Interface changes in a nanobody against a DUF2249 domain

The nanobody covered a surface of a DUF2249 domain-containing protein from Bdellovibrionales made up of the N-terminal strand, a short loop and neighbouring helical segments. Every structure was modelled, and whether a change helped, harmed or preserved binding was decided by computation rather than experiment.

Target sequence: MKEFVIEAQKIEPMHRHSYIFESFDNLEGGDSLVIVNNHDPLPLLRQFGESRPNQFVDEYLEKGPNVWKLRLTKKKKEGCCGFCE

Starting nanobody: QVQLQESGGGLVQAGGSLRLSCTTSGFTFNFYTISWFRQAPGEEREFVGEIYTINGLTRYADSVKGRFTISRDNAKNTFYLQMNSLKTEDTAVYYCARKIIIREVGVPDDGDPWGQGTQVTVSS

Backbone model:
């Protein structure tokens, strides 16, 4: 189980959304992405819930006022231990 | 032990084209950028452009937008800077560099290495 940290302010605003979503999509199941931001990433979390339902568990690690940390843990695919191979 | 090596520099006439290569080794993550910078004699290093390796997004300095394009080969070991419509003010030593954008917790990073540079000379 790996954890990755992305500081949203280090990404150009016009690319921020796409890069964060692509980073999540490239995670393995059980891995997590911690998004560090200077304001509440609630709009981003809502977009994740709409576009990737049932694919993650969210947890705020820090709720401001100056530093916000949101962890998204990618859910594992259902195992293949009974059906694969 | 990340290493970067630029190549493809040379002499070219104004209006011409040149493609630079940045060959990488030792990378263990796919969460970084490759950036191009240039430095003319007596000047500070200037940002040219960069590519985000996870999704291929690019950005460019205003001075090169529409003329320069950054891309990556299918083997994912080489990055290119395609320079078109070259001008004499593009004359410089060109460098590639890596920047870590996403860190894995508990993994030491190797810093942000630079290449050795390749000379581009644009004659009038």
């Amino acid at each position: 189980m790996k954890e990755f940290v992305i500081e949203a302010q280090k990404i150009e605003p016009m690319h921020r959304h796409s890069y964060i979503f692509e980073s999540f999509d490239n995670l393995e199941g059980g891995d997590s992405l911690v998004i560090v931001n200077n304001h509440d990433p609630l709009p981003l979390l809502r977009q994740f819930g709409e576009s990737r339902p049932n694919q993650f568990v969210d947890e705020y690690l820090e709720k401001g006022p100056n530093v916000w940390k949101l962890r998204l843990t990618k859910k594992k695919k259902e195992g293949c231990c009974g059906f694969c191979e | 032990q990340v290493q970067l090596q630029e190549s493809g520099g040379g002499l070219v006439q104004a209006g011409g084209s040149l493609r630079l290569s940045c060959t990488t080794s030792g990378f263990t993550f796919n969460f970084y950028t490759i950036s191009w910078f240039r430095q003319a004699p007596g000047e500070e290093r200037e940002f040219v452009g960069e590519i985000y390796t996870i999704n291929g997004l690019t950005r460019y300095a205003d001075s090169v937008k529409g003329r320069f394009t950054i891309s990556r080969d299918n083997a994912k070991n080489t990055f290119y800077l395609q320079m078109n419509s070259l001008k004499t003010e593009d004359t410089a030593v060109y460098y590639c560099a890596r920047k870590i954008i996403i860190r894995e917790v508990g993994v030491p990073d190797d810093g942000d290495p630079w290449g050795q540079g390749t000379q581009v000379t644009v004659s009038s």

Residues were numbered sequentially along each chain, not by an antibody scheme, and belong to the binder unless assigned to the target. Initially, CDR2 lay around target Tyr19, while CDR3 paired its backbone with target Glu3 and Val5. Each mutant was made from, and compared with, the best design so far, called the template.

For Tyr52→Leu + Ile54→His, the prediction was weaker binding. In CDR2, Leu52 kept target Tyr19 but exchanged target Ile11 for His15, while His54 left target Ser23 and Asn26 and hydrogen-bonded to target Ser18 and Glu22. The new polar contacts apparently did not repay the lost packing.

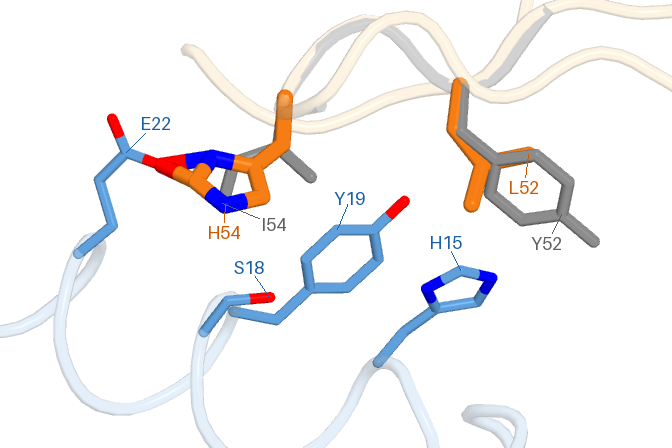
Tyr52→Leu + Ile54→His, with the old binder laid onto the new pose, showing old side chains in gray, new ones in orange and target His15, Ser18, Tyr19 and Glu22 in blue. These views use one predicted model apiece and draw its polar contacts as dashes; the text counts only contacts that most of the models share.

Modelling placed Tyr52→Met + Ile102→Trp far below the template. No reliable pose emerged. Tyr52 had rested against target Ile11 and Tyr19, and Ile102 of CDR3 among target Phe4, Ile6 and Tyr19, where tryptophan may have been too bulky.

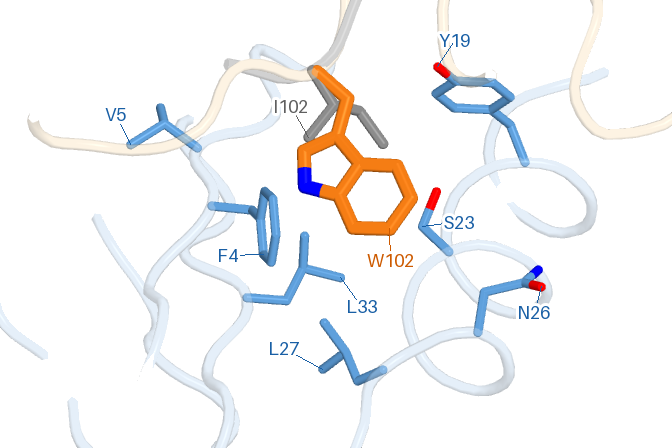
Ile102→Trp near target Phe4, Tyr19 and Ser23.

The computed effect of Ile54→Leu + Thr58→His + Ile101→Thr was roughly neutral. Leu54 kept the same partners, His58 formed a backbone hydrogen bond with the previously grazed target His15, and Thr101 preserved packing against target Ile11 and Tyr19 while hydrogen-bonding to the latter. The added bonds may merely have replaced bonds to water, and the template was retained.

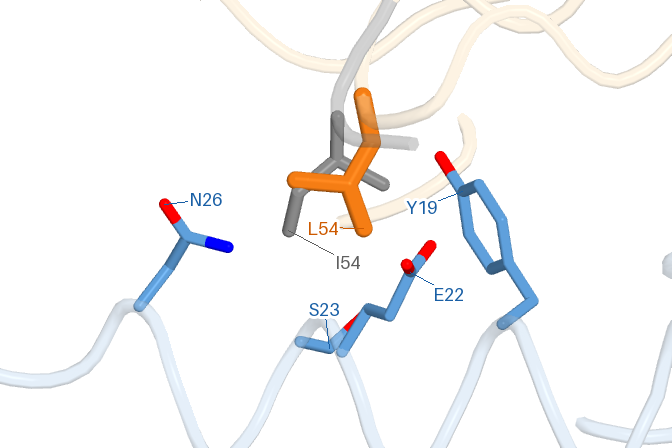
Ile54→Leu beside target Tyr19, Glu22, Ser23 and Asn26.

Tyr32→Met was predicted to leave binding about the same and was not adopted. This CDR1 tyrosine had only brushed target Tyr19, and methionine made no lasting contact, consistent with a peripheral position.

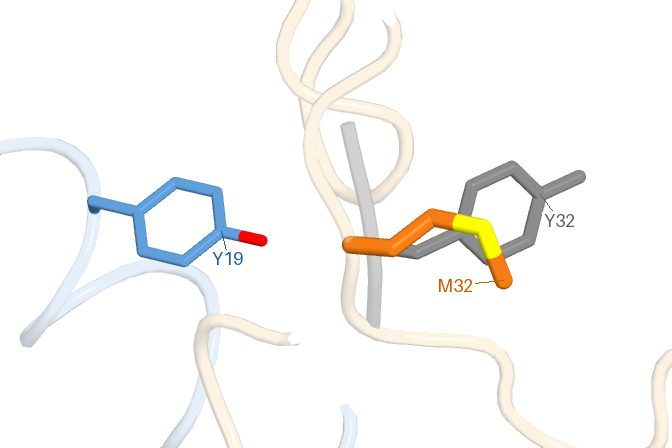
Tyr32→Met near target Tyr19.

With Tyr52→Ile + Ile54→His, modelled engagement of the target was reduced. Both positions still met target Tyr19, but Ile52 lost target Ile11, and His54 traded packing along target Glu22, Ser23 and Asn26 for a hydrogen bond to that glutamate. Either loss could have been responsible.

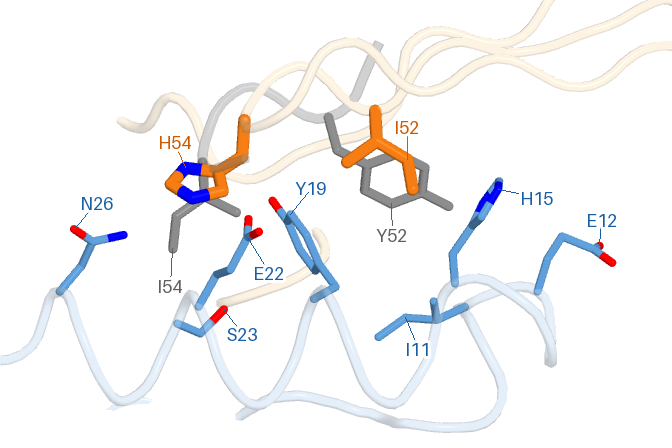
Tyr52→Ile + Ile54→His with target Ile11, Tyr19 and Glu22.

Tyr52→Trp was expected to leave binding essentially unchanged, and tyrosine stayed. Tryptophan held target Tyr19 but not Ile11, and neighbouring contacts shifted. A large aromatic ring against target Tyr19 may have been what mattered most.

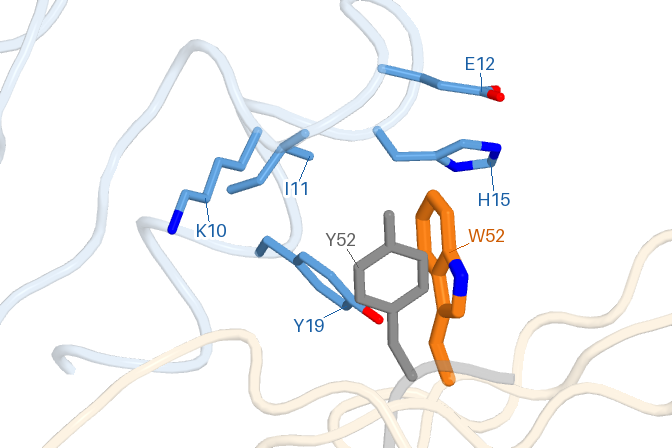
Tyr52→Trp among target Ile11, Glu12, His15 and Tyr19.

For Ile54→Met + Glu104→Leu, the prediction was stronger binding, and this mutant became the template. Met54 kept target Tyr19, Glu22 and Ser23 while releasing target Asn26. Leu104, like the glutamate, lay against target Lys2 and Phe4, where a nonpolar side chain plausibly suited the aromatic ring better. Hydrogen bonds also appeared from Tyr52 to the backbone of target Glu12, and from Lys99 and Ile100 to target Lys10. Neither change could be credited alone.

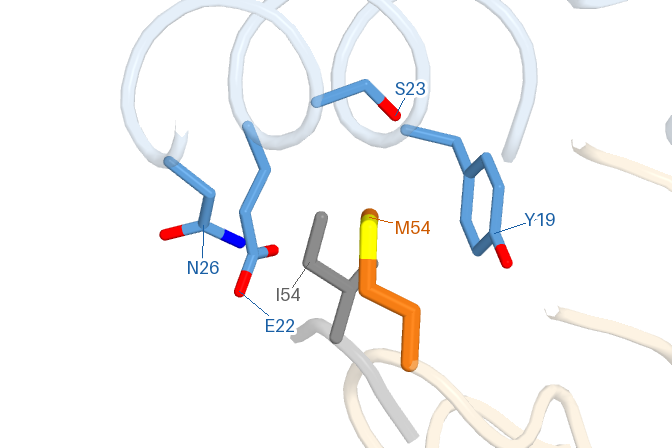
Ile54→Met beside target Tyr19, Glu22, Ser23 and Asn26.

Modelling placed Lys99→Glu above the template, and it was carried forward. This CDR3 lysine had hydrogen-bonded to the backbone of target Lys10, whereas glutamate packed against that residue and formed a salt bridge with it. Ile101 also gained a backbone hydrogen bond with target Glu7. Complementary charge probably secured the loop and extended its strand pairing.

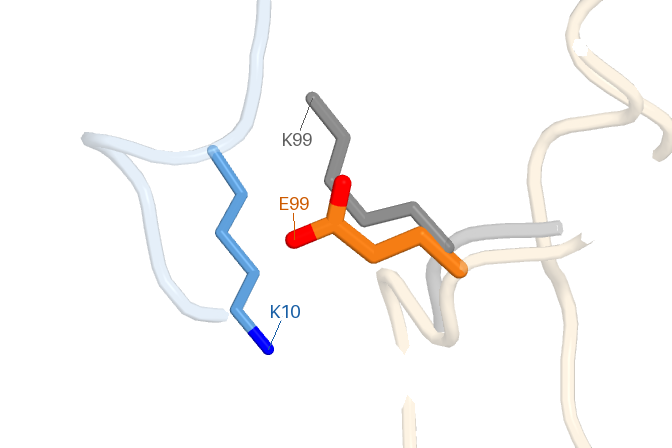
Lys99→Glu with target Lys10.

The computed effect of Phe29→Ser was negative. Both residues at this CDR1 position only skimmed target Phe4, so the contacts did not explain the result.

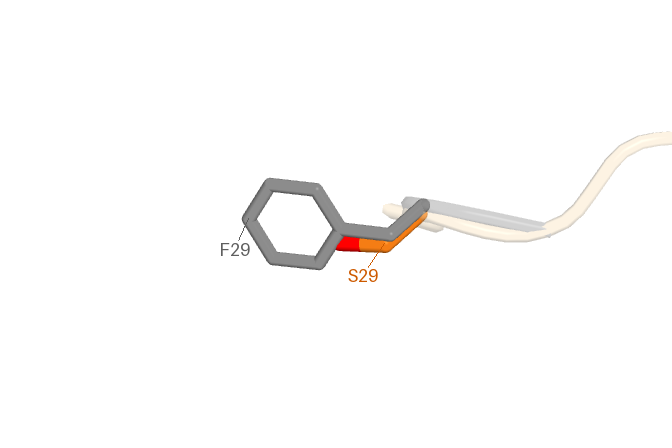
Phe29→Ser, with no target residue close enough to be drawn.

Ile101→Tyr + Ile102→Phe + Arg103→Trp was predicted to give a much poorer binder. The complex could not be modelled with confidence. The isoleucines had together covered target Phe4, Ile6, Lys10, Ile11 and Tyr19, and Arg103 had paired with target Val5; consecutive aromatic rings may have overcrowded this stretch.

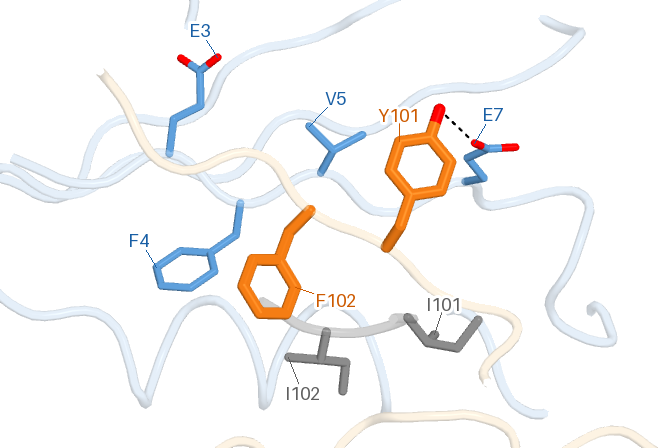
Ile101→Tyr + Ile102→Phe near target Glu3, Phe4, Val5 and Glu7, with the old binder laid onto the new pose.

With Tyr52→Ile alone, modelled engagement was greatly reduced, and no dependable pose remained. Tyrosine had packed against target Ile11 and Tyr19 and bonded to the backbone of target Glu12. A short, branched side chain lacking both ring and hydroxyl presumably could not span these partners.

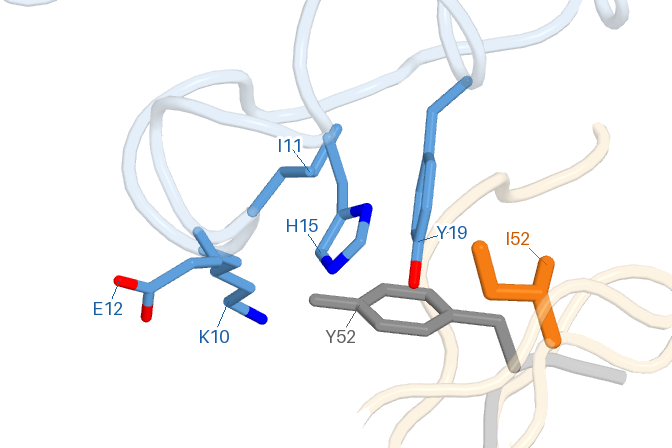
Tyr52→Ile among target Ile11, Glu12, His15 and Tyr19.

Met54→Leu + Val107→Ala was expected to weaken binding. Leu54 kept methionine's partners, and position 107 in CDR3 had no stable target contact either way. Elsewhere, Glu99 lost its packing against target Lys10 and Ile101 its bond to target Glu7, suggesting an indirect effect.

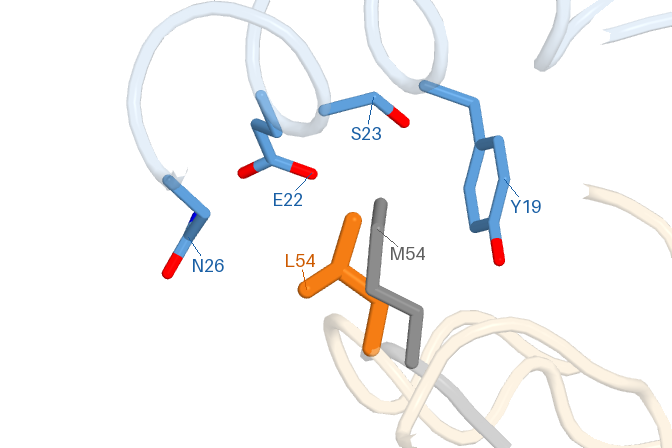
Met54→Leu beside target Tyr19, Glu22, Ser23 and Asn26.

For Glu99→Tyr, the prediction was much weaker binding. Tyrosine found no steady partner, the salt bridge and packing with target Lys10 disappeared, and Ile101 lost its bond to target Glu7. This supported the inference that an acidic side chain anchored this end of CDR3.

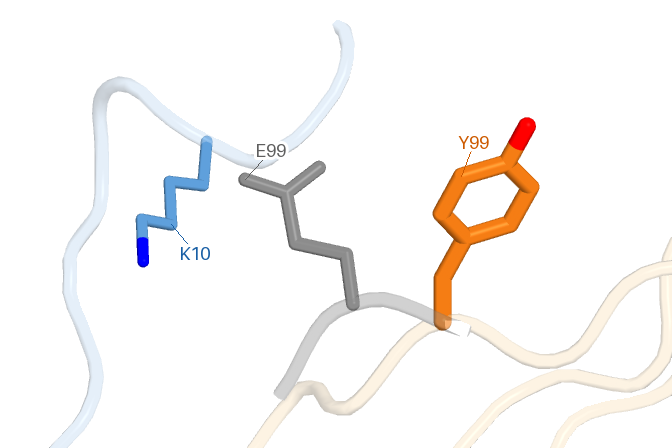
Glu99→Tyr with target Lys10.

Modelling placed Arg59→Lys + Ile102→Leu below the template. Lys59 in CDR2 preserved the salt bridge to target Glu12 and added contact with target His15. Leu102 kept target Phe4 but exchanged target Ile6 and Tyr19 for Ser23, and Ile101 lost its bond to target Glu7. Poorer hydrophobic fit at 102 seemed the likelier cause, although it was not isolated.

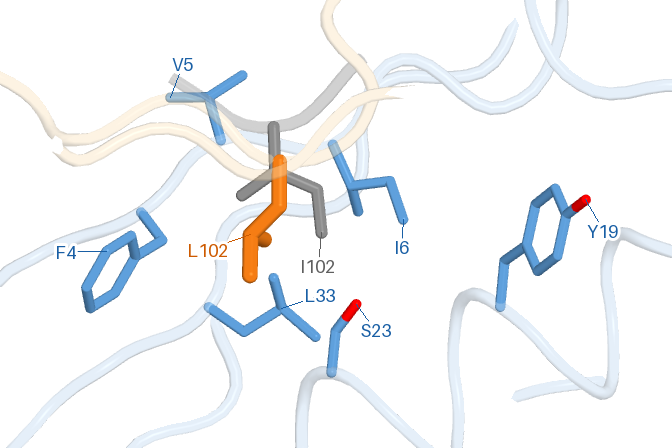
Ile102→Leu among target Phe4, Ile6, Tyr19 and Ser23.

The computed effect of Arg103→Tyr was negative. Tyrosine retained the backbone bond with target Val5 and added packing against target Val5 and Glu7, so the contacts offered no explanation. Removing a positive charge near that glutamate may have mattered.

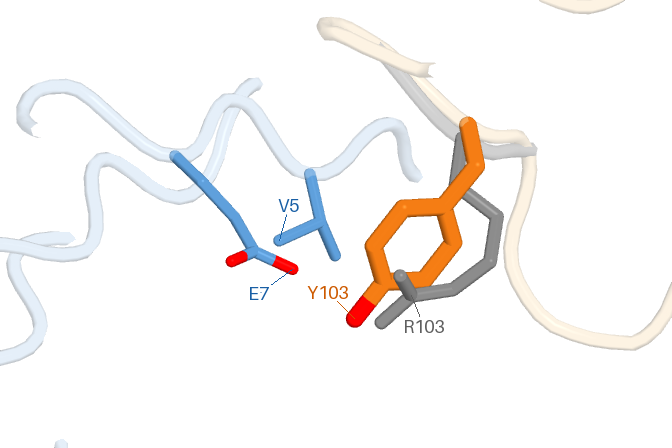
Arg103→Tyr beside target Val5 and Glu7.

Ile34→Met + Arg59→Asp + Val107→Ala was predicted to give a better binder and became the template. Position 59 gave up its packing and salt bridge with target Glu12 for a hydrogen bond to target His15, a reasonable partner for aspartate. Positions 34, in CDR1, and 107 had no lasting target contact before or after, but might have influenced loop shape. The gain could not be assigned to any single change.

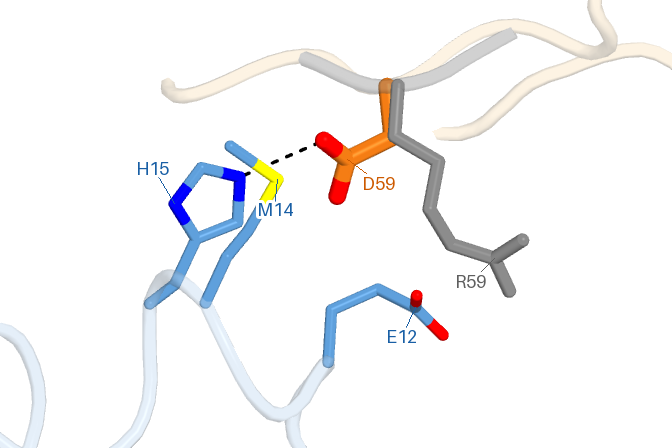
Arg59→Asp near target Glu12, Met14 and His15.

With Ile101→Val + Leu104→Pro, modelled engagement was sharply reduced. The shorter Val101 kept target Glu7, Ile11 and Tyr19 but lost target Lys10, and Pro104 kept target Phe4 but lost target Lys2. Proline, with its constrained backbone, may also have strained the paired strand.

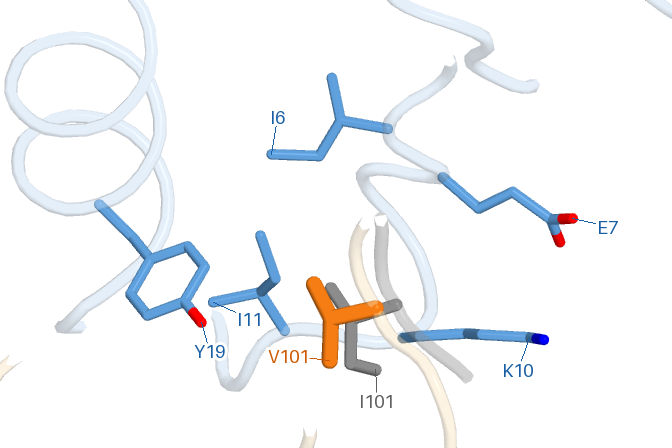
Ile101→Val among target Glu7, Lys10, Ile11 and Tyr19.

Tyr52→Val + Asn55→Phe + Ile102→Met was expected to weaken binding severely. No trustworthy pose was found. All the replaced residues had touched target Tyr19, and Asn55 had also hydrogen-bonded to target Glu22. Given the result with Tyr52→Ile, losing that ring might alone have sufficed.

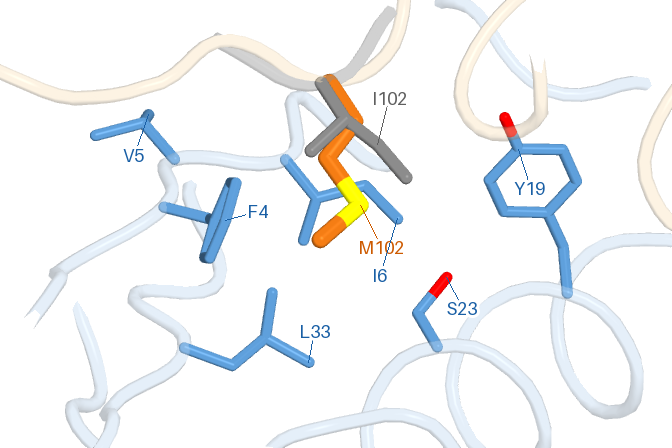
Ile102→Met among target Phe4, Ile6, Tyr19 and Ser23.

The best design overall carried Ile34→Met + Ile54→Met + Arg59→Asp + Lys99→Glu + Glu104→Leu + Val107→Ala. It was predicted to bind far better than the starting nanobody, through a confidently modelled interface. Glu99 still packed against target Lys10, although the salt bridge was not evident in this model.

Final sequence: QVQLQESGGGLVQAGGSLRLSCTTSGFTFNFYTMSWFRQAPGEEREFVGEIYTMNGLTDYADSVKGRFTISRDNAKNTFYLQMNSLKTEDTAVYYCAREIIIRLVGAPDDGDPWGQGTQVTVSS

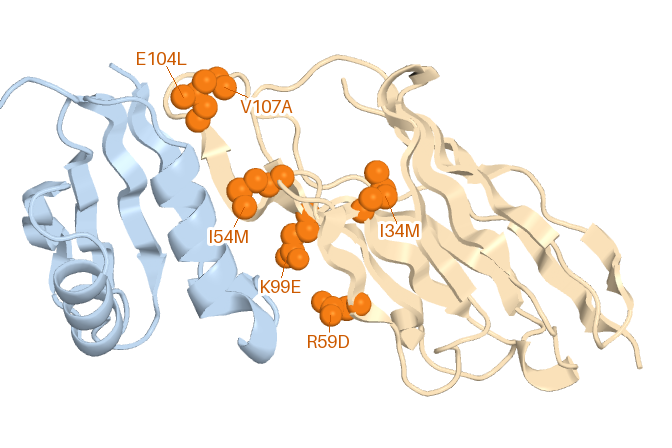
The final complex, with the target in pale blue, the binder in pale orange and side chains differing from the start as orange spheres.

Overall, the predictions favored a binder that surrounded target Tyr19 with largely nonpolar side chains and paired CDR3 with the target's N-terminal strand. This meant an aromatic residue at 52, isoleucines at 101 and 102, and backbone bonds from positions 101, 103 and 105 to target Glu7, Val5 and Glu3. Single changes supported Glu99 opposite target Lys10 and the retention of Arg103 and Phe29. Met54 with Leu104, and Asp59 with Met34 and Ala107, were favored only as groups. The predictions argued against aliphatic residues at 52 and loss of the acid at 99 and, from combined changes only, against histidine at 54, bulky aromatics at 101 and 102, and proline within the paired strand.